# Editing a nanobody against the GIY-YIG domain of UvrC

The target was the GIY-YIG domain of UvrABC system protein C (UvrC), a nucleotide excision repair protein, from Zymomonas mobilis subsp. mobilis. The binder was a nanobody (VHH) of 113 residues.

Target sequence: LRPGVYRMYDSKGNILYVGKARALRNRVANYTQISGLSRRIQRMVSQTRSMTIVTTVTESEALLLEAQLIKRYRPPYNI

Starting binder sequence: DVQLQASGGGSVQAGGSLRLSCVASQNIESLNEMGWYRQVPGSQRERVALIAKIIIILAGSVEGRFTISRDNAKNSIYLQMNNLKPEDSAVYYCRAYKGRAYWGQGTQVTVSS

The predicted pose of the binder on its target:
Amino acid sequence: LRPGVYRMYDSKGNILYVGKARALRNRVANYTQISGLSRRIQRMVSQTRSMTIVTTVTESEALLLEAQLIKRYRPPYNI
Amino acid sequence: DVQLQASGGGSVQAGGSLRLSCVASQNIESLNEMGWYRQVPGSQRERVALIAKIIIILAGSVEGRFTISRDNAKNSIYLQMNNLKPEDSAVYYCRAYKGRAYWGQGTQVTVSS
């Protein structure tokens, strides 16, 4: 897996969540076990219609980009 | 076989914009993925942008500047390139994947400072 950042979008193109690409593998596994997901996460997944991944050279760059995107867009599912 | 026709390259000054188009010979909804690669002399082709169903992948060096999109009715994908830099100069190739890779002819993009 390459370092990077992903963004989840709803059907209107609103950003729902920003996360690091390396965490995505674990999240895919969790999505297959719905009984382990919180109601909040279940709502997020149900609204998701598309995803954009941006690759970076280092994990430090991915961390910085993630922070910048969260600050800029204030996605509803990021705390 | 999938035939791909790329167009839209050209010369622009730094900060300018170009829009690349790639038309496929068959329904692009049947293709596993499509995307854009670029190559400068002496280097391997590098992935710039890829689109597959609901997922888009962008190279970090073009994030915020390039947008990939598709129009299923026109069997086309596009690469909107904004705020171009001299390091974006390259031959750009459209690629599709369906069991194997299919490549279009390159289109030259030249960004002068």
């Amino acid at each position: 897996l390459r370092p990077g950042v992903y963004r989840m979008y709803d059907s209107k193109g609103n950003i729902l969540y920003v996360g690091k690409a390396r965490a995505l593998r674990n999240r895919v596994a969790n999505y297959t076990q719905i009984s382990g997901l919180s109601r909040r996460i279940q709502r997020m997944v149900s609204q998701t219609r598309s995803m954009t991944i941006v690759t970076t050279v280092t994990e430090s760059e991915a961390l910085l980009l993630e922070a910048q995107l969260i600050k800029r867009y204030r996605p509803p599912y990021n705390i | 076989d999938v035939q791909l026709q790329a167009s839209g390259g050209g010369s622009v000054q730094a900060g300018g914009s170009l829009r690349l188009s790639c038309v496929a010979s068959q329904n692009i909804e049947s293709l596993n993925e499509m995307g854009w690669y670029r190559q400068v002399p002496g280097s391997q082709r590098e992935r710039v942008a890829l689109i597959a169903k609901i997922i888009i992948i962008l190279a970090g060096s073009v994030e915020g500047r390039f947008t990939i999109s598709r129009d299923n009715a026109k069997n086309s994908i596009y690469l909107q390139m904004n705020n171009l830099k001299p390091e974006d100069s390259a031959v750009y190739y459209c690629r599709a994947y369906k069991g194997r890779a299919y490549w279009g002819q390159g289109t030259q993009v030249t960004v002068s400072s």

The site considered here comprised target strand residues R7 and R49 to T55, helical residues L65 and L69, and loop residue R2. Residues are numbered sequentially along each chain, so binder positions follow no antibody numbering scheme.

All structures were computed, and every effect was inferred by comparing predicted interfaces, with nothing measured experimentally. Each trial applied one or more edits to the parent, meaning the best binder up to that point. The first parent was the starting design, which could not be placed on the target with confidence.

## Trial 1: I57R

The first edit was I57R, in CDR2, and it lowered the predicted affinity relative to the parent. Binder position 57 lay within a hydrophobic run, I54 to L58, where arginine replaced a branched hydrocarbon with a long, positively charged side chain. Neither binder had a reliable pose, so the loss could not be traced to a contact.

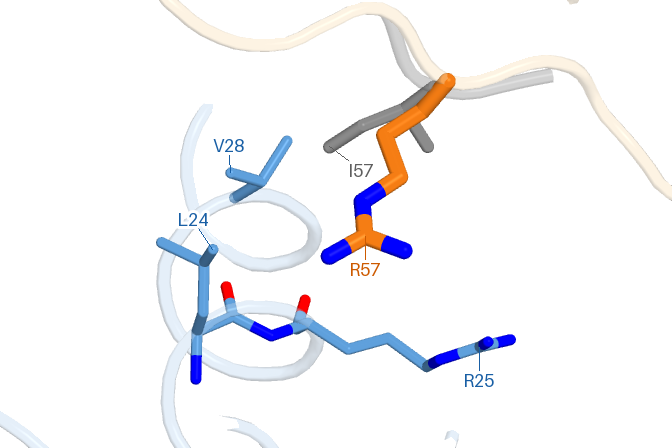
I57R near target L24, R25 and V28, with the old binder laid onto the new pose, the old side chain in gray, the new one in orange and target residues in blue. Throughout, dashed lines are the polar contacts of just the one model drawn; the text goes by what most predictions agree on, which may be fewer bonds.

## Trial 2: I55L/I57R

Carrying I55L/I57R, the binder was impaired in predicted binding compared with the parent. The same arginine was now accompanied by a conservative edit that kept position 55 hydrophobic while moving its branch point. The binding mode remained uncertain, and the pair was discarded.

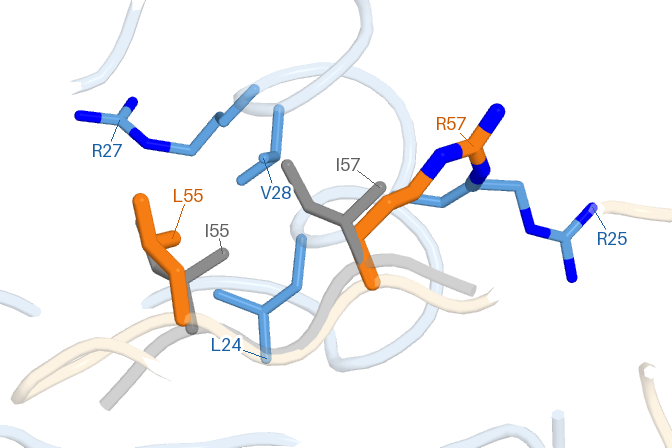
I55L/I57R beside target L24, R25, R27 and V28, with the old binder superimposed on the new pose.

## Trial 3: I54Q/I57Q

Where I54Q/I57Q was made, the modelled affinity slipped. Glutamine made these CDR2 positions polar without adding charge. No trustworthy placement emerged to explain the decline, and the starting design remained the parent.

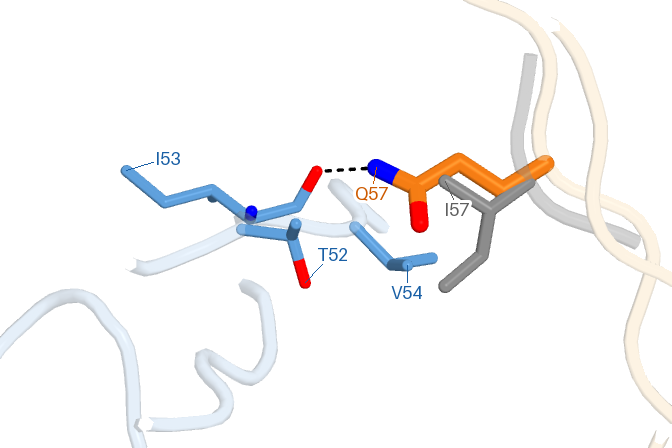
I57Q with target T52, I53 and V54, the old binder overlaid on the new pose.

## Trial 4: I54L/I55D/I56T

The next edits, I54L/I55D/I56T, lowered the expected affinity against the parent. Binder position 54 stayed hydrophobic, 55 became acidic and 56 acquired a hydroxyl group. With the pose still unresolved, none of these changes could be singled out, and none was kept.

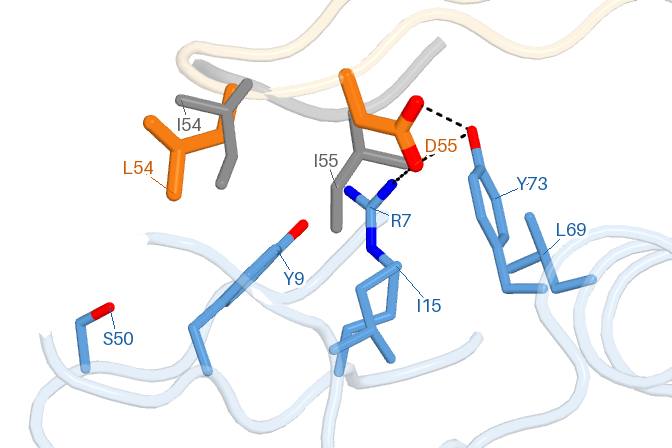
I54L and I55D among target R7, Y9, I15, S50, L69 and Y73, with the old binder laid onto the new pose.

## Trial 5: L58F

With L58F, the binder was essentially unchanged in predicted binding. Phenylalanine preserved the hydrophobic character of this CDR2 position while adding an aromatic ring, but the nanobody still lacked a well-defined position on the target. Leucine was retained.

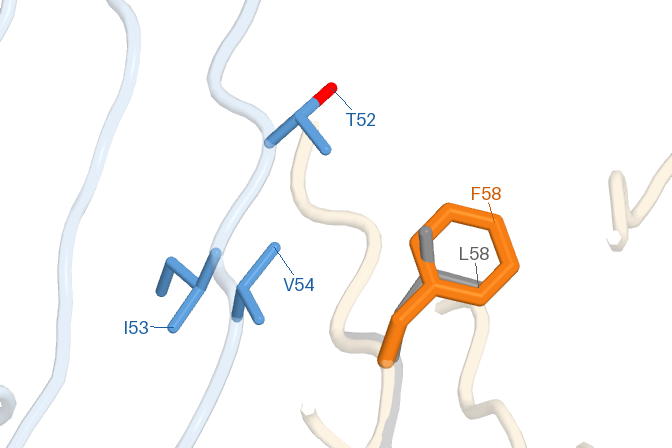
L58F alongside target T52, I53 and V54.

## Trial 6: I57N

When I57N was introduced, the computed affinity fell. A short, neutral amide thus failed to improve on isoleucine in the starting design, as arginine had. There were no dependable contacts to interpret, and the edit was dropped.

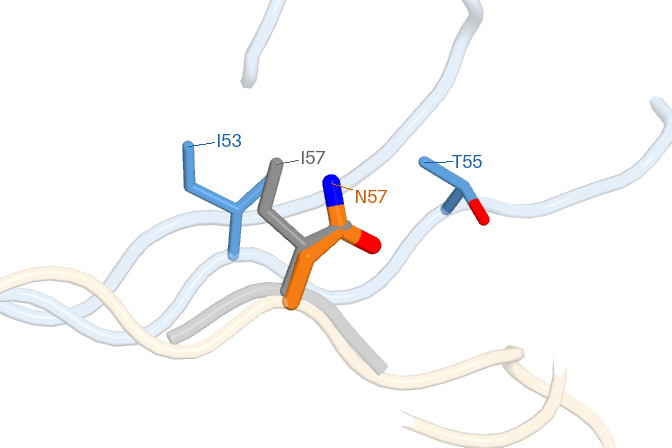
I57N with target I53 and T55.

## Trial 7: I57D/A59P

This trial tested I57D/A59P, which reduced the predicted affinity relative to the parent. Aspartate brought a negative charge into CDR2, while proline restricted the backbone and removed an amide hydrogen. Either might have been unfavorable, but the complex was too uncertain to say, and the parent stood.

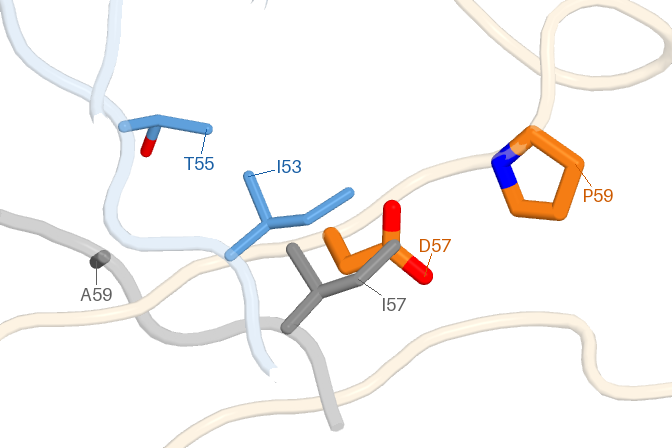
I57D/A59P near target I53 and T55.

## Trial 8: I54H/A59D

Bearing I54H/A59D, the binder was improved in predicted binding and became the new parent. For the first time it adopted a credible pose. Binder H54 rested against target S50 and formed a backbone hydrogen bond with target M51, whereas binder D59 only grazed target R2, V54 and T55.

The intervening residues lay along the target strand, with the main chain of binder I56 bonded to that of target M51 and I53, and that of binder L58 to target I53 and T55. This is the pattern of paired β-strands. Polar residues at the ends of the hydrophobic run may have favored a single alignment, although the contributions of the two edits were not separated.

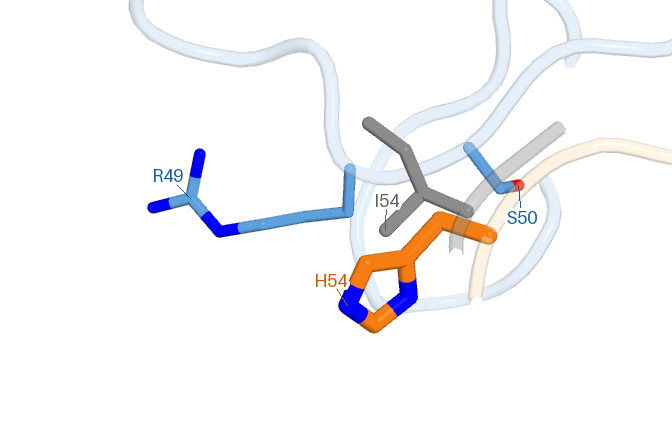
I54H beside target R49 and S50.

## Trial 9: I56S/I57P

Where I56S/I57P was made, the modelled affinity dropped sharply. In the parent, binder I56 had supplied backbone hydrogen bonds and lain against target T52, while binder I57 had contacted target I53. The variant lost its defined pose and was rejected. Isoleucine favors an extended strand, whereas serine offers less packing surface and proline fits poorly within a regular strand, so the pair probably disrupted the center of the pairing.

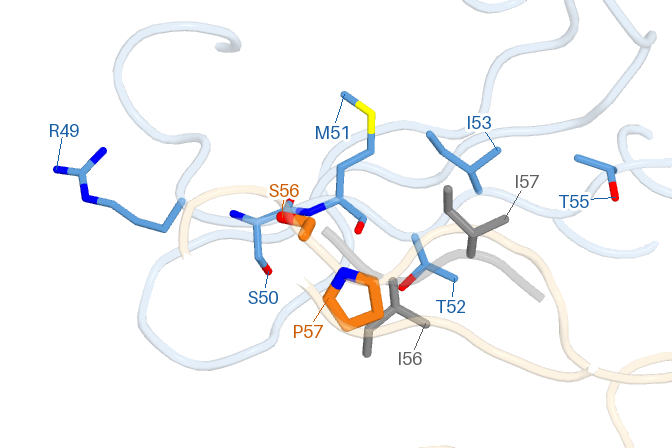
I56S/I57P along target R49 to I53 and T55, with the variant laid onto the parent's pose.

## Trial 10: I55F/I57V/L58E

The combination I55F/I57V/L58E greatly lowered the predicted affinity and was not kept. Binder I55 had lightly brushed target M51 and I53, binder I57 had leaned on target I53, and binder L58 had paired with the target backbone. After the edits, no reliable pose remained. Added bulk at 55, a shorter side chain at 57 or a charge at 58 could each have unsettled the strand.

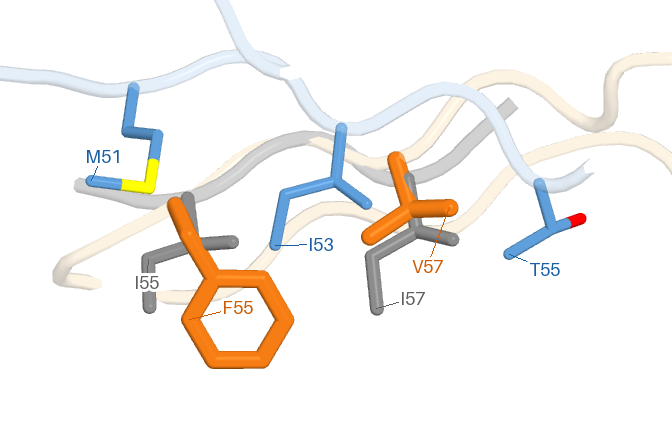
I55F and I57V with target M51, I53 and T55, the variant superimposed on the parent's pose.

## Trial 11: H54Q/I55V/D59W

Carrying H54Q/I55V/D59W, the binder was weaker in expected binding than the parent, which was retained. The contacts of binder H54 with target S50 and M51, and the marginal ones of binder I55 and D59, gave way to an uncertain placement. Replacing aspartate with a large aromatic residue made that end of the segment hydrophobic again, but the accompanying edits might equally have been responsible.

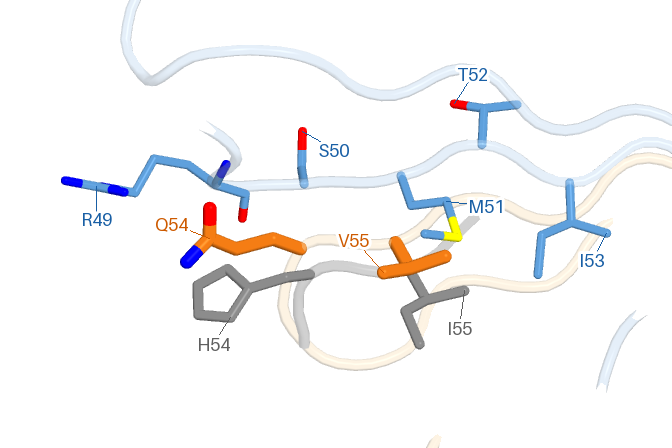
H54Q and I55V beside target R49 to I53, with the variant overlaid on the parent's pose.

## Trial 12: H54W

When H54W was made, the computed affinity was roughly preserved. Like histidine, binder W54 lay against target S50 and kept the backbone hydrogen bond to target M51, and it also packed against that methionine. The extra contact brought no evident advantage, suggesting that the position had room for a larger ring without needing one. Histidine stayed.

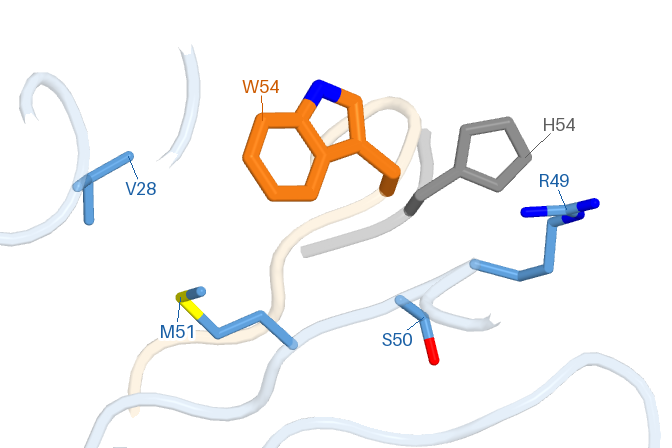
H54W among target V28, R49, S50 and M51.

## Trial 13: I55D

The single edit I55D lowered the predicted affinity far below that of the parent and was discarded. Although binder I55 had made only glancing contact with target M51 and I53, the aspartate variant could no longer be placed with confidence. Aspartate is a poor strand former, and its charge would be costly to bury beside those nonpolar target side chains. Either property could explain why so lightly engaged a position was so sensitive.

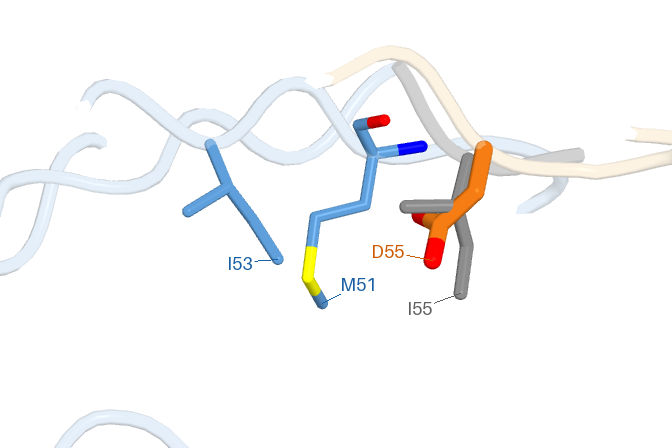
I55D near target M51 and I53, with the variant laid onto the parent's pose.

## Trial 14: E33N

With E33N, in CDR1, the binder was improved in modelled binding, and the edit was carried forward. Neither glutamate nor asparagine made a persistent contact with the target. Elsewhere, binder H54 exchanged its packing against target S50 for a hydrogen bond to the backbone of target R49, and binder framework residue R47 was no longer close to the similarly charged target R2. Removing the acidic side chain may have adjusted the pose indirectly, but these shifts did not establish a cause.

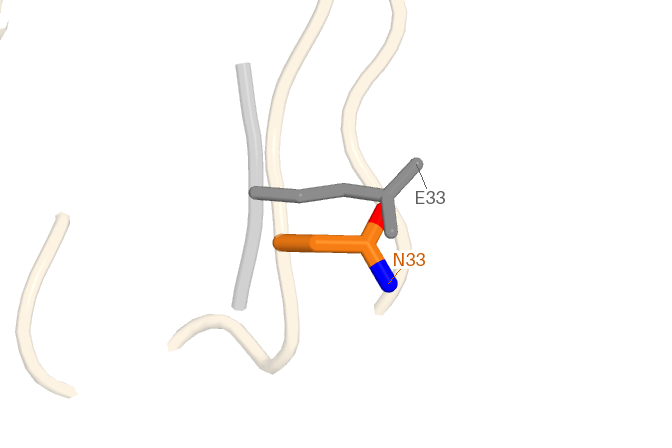
E33N, with no target residue near enough to be drawn.

## Trial 15: I57R/A101S

Where I57R/A101S was made, the predicted affinity climbed, giving a new parent. Binder R57 lay against target I53 as isoleucine had, presumably through the hydrocarbon part of its side chain. Binder position 101, in CDR3, had no stable target contact before or after. The gain came even though binder R47 returned to the vicinity of target R2.

I57R alone had been unfavorable in trial 1, before CDR2 had a defined alignment. Arginine may have suited the paired strand better, or A101S may have supplied the benefit.

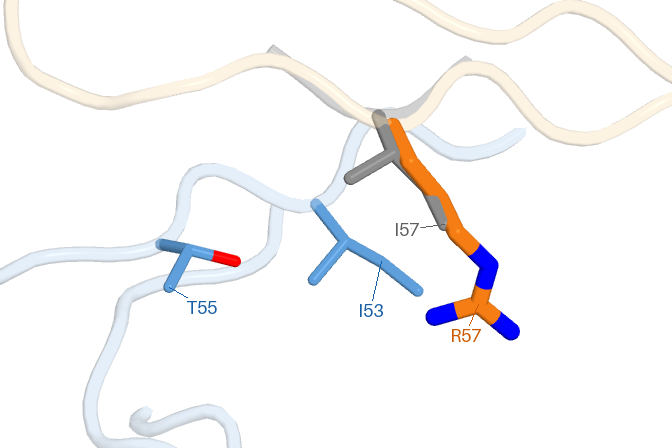
I57R beside target I53 and T55.

## Trial 16: L31M/A52S/Y97K

The edits L31M/A52S/Y97K raised the expected affinity relative to the parent, and all were kept. They lay in CDR1, CDR2 and CDR3 respectively, and none of the old or new residues engaged the target consistently. Binder framework residue E63, however, gained packing against L65 in a target helix. A small change in how the nanobody sat could have extended the interface in this way, though no individual edit could be credited.

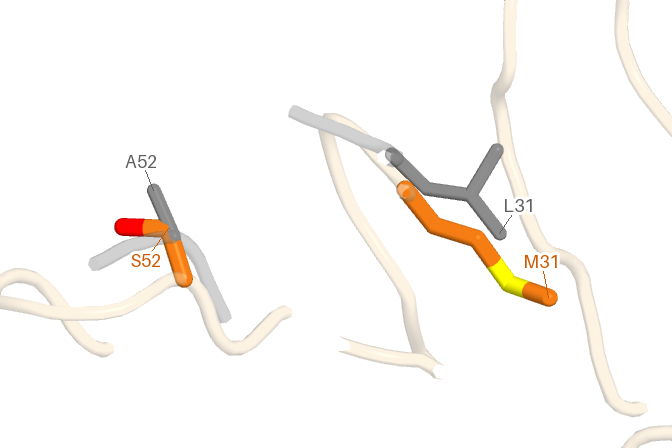
L31M and A52S, with no target residue close enough to be shown.

## Trial 17: R57Y

Carrying R57Y, the binder was impaired in predicted binding, so arginine was retained. Tyrosine still contacted target I53, but binder E63 lost its packing against target L65. The rigid ring may have shifted the nanobody in a way the flexible arginine did not. This helix contact had appeared with one improvement and now vanished with a decline, which was consistent with a useful role.

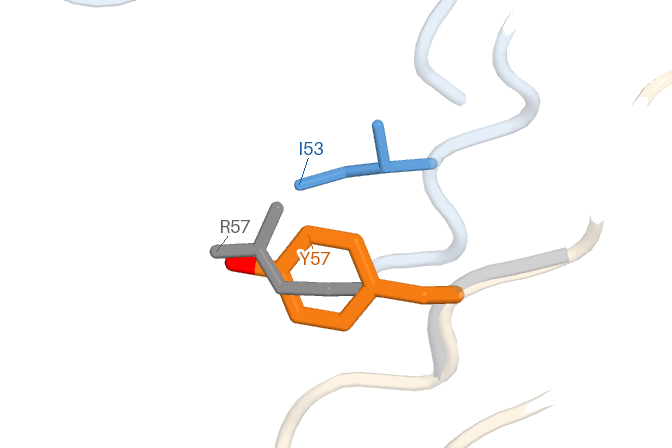
R57Y next to target I53.

## Trial 18: H54Y

When H54Y was introduced, the modelled affinity held at about the parent's level, and the edit was not adopted. Binder Y54 kept the main-chain hydrogen bond with target M51 but lacked the bond that histidine had made to the backbone of target R49. That bond therefore seemed dispensable, making it a doubtful explanation for the gain in trial 14.

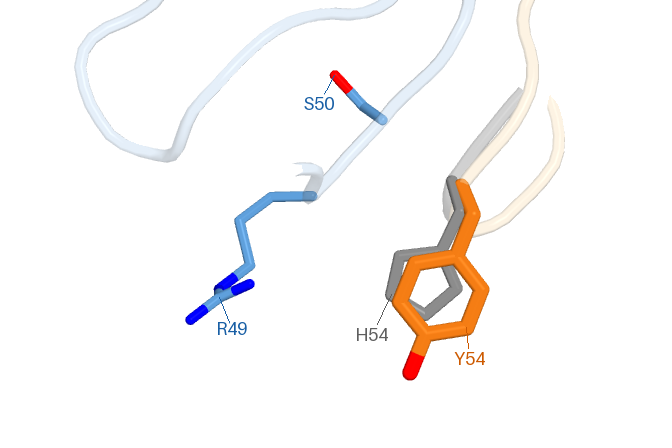
H54Y with target R49 and S50.

## The final design

The best design overall came from trial 16 and carried L31M/E33N/A52S/I54H/I57R/A59D/Y97K/A101S. Its predicted binding was far better than that of the starting design, although the interface was modelled with only moderate confidence.

Final binder sequence: DVQLQASGGGSVQAGGSLRLSCVASQNIESMNNMGWYRQVPGSQRERVALISKHIIRLDGSVEGRFTISRDNAKNSIYLQMNNLKPEDSAVYYCRAKKGRSYWGQGTQVTVSS

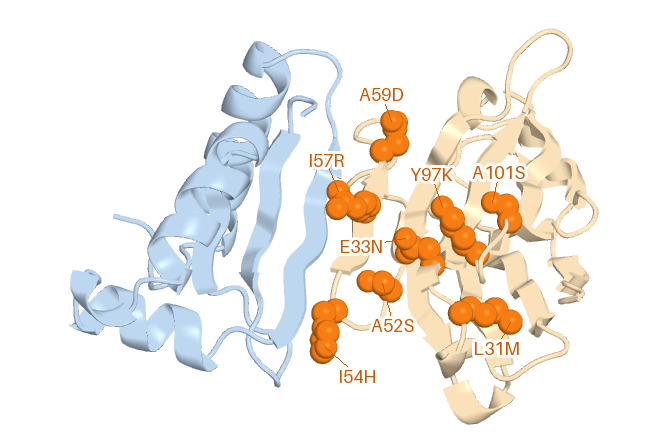
The whole final complex, with the target in pale blue, the binder in pale orange and the side chains that differ from the start as orange spheres.

## What this target wants from a binder

The predictions favored an extended binder segment paired with the target strand from M51 to T55. Binder H54, I56, L58 and G60 supplied the backbone hydrogen bonds, while binder I55 and R57 covered target I53 and binder I56 lay against target T52. Beyond the strand, binder E63 formed a salt bridge with target R7 and packed against target V54 and L65, suggesting a place for an acidic side chain, although it was never varied.

Within the binder, the favored pattern was an aromatic ring at 54, where histidine, tryptophan and tyrosine fared similarly, with isoleucines at 55 and 56 and leucine at 58. Position 57 accommodated isoleucine or, in the later background, arginine, which was preferred to tyrosine. Aspartate at 59 accompanied the first defined pose but was not tested alone, and asparagine was preferred to glutamate at 33 despite making no lasting contact.

The predictions argued most directly against aspartate at binder position 55. They also strongly disfavored the combinations that placed serine and proline at 56 and 57, or phenylalanine, valine and glutamate at 55, 57 and 58. Overall, they favored keeping the center of CDR2 largely nonpolar and able to form a strand, with polar residues tolerated at its ends.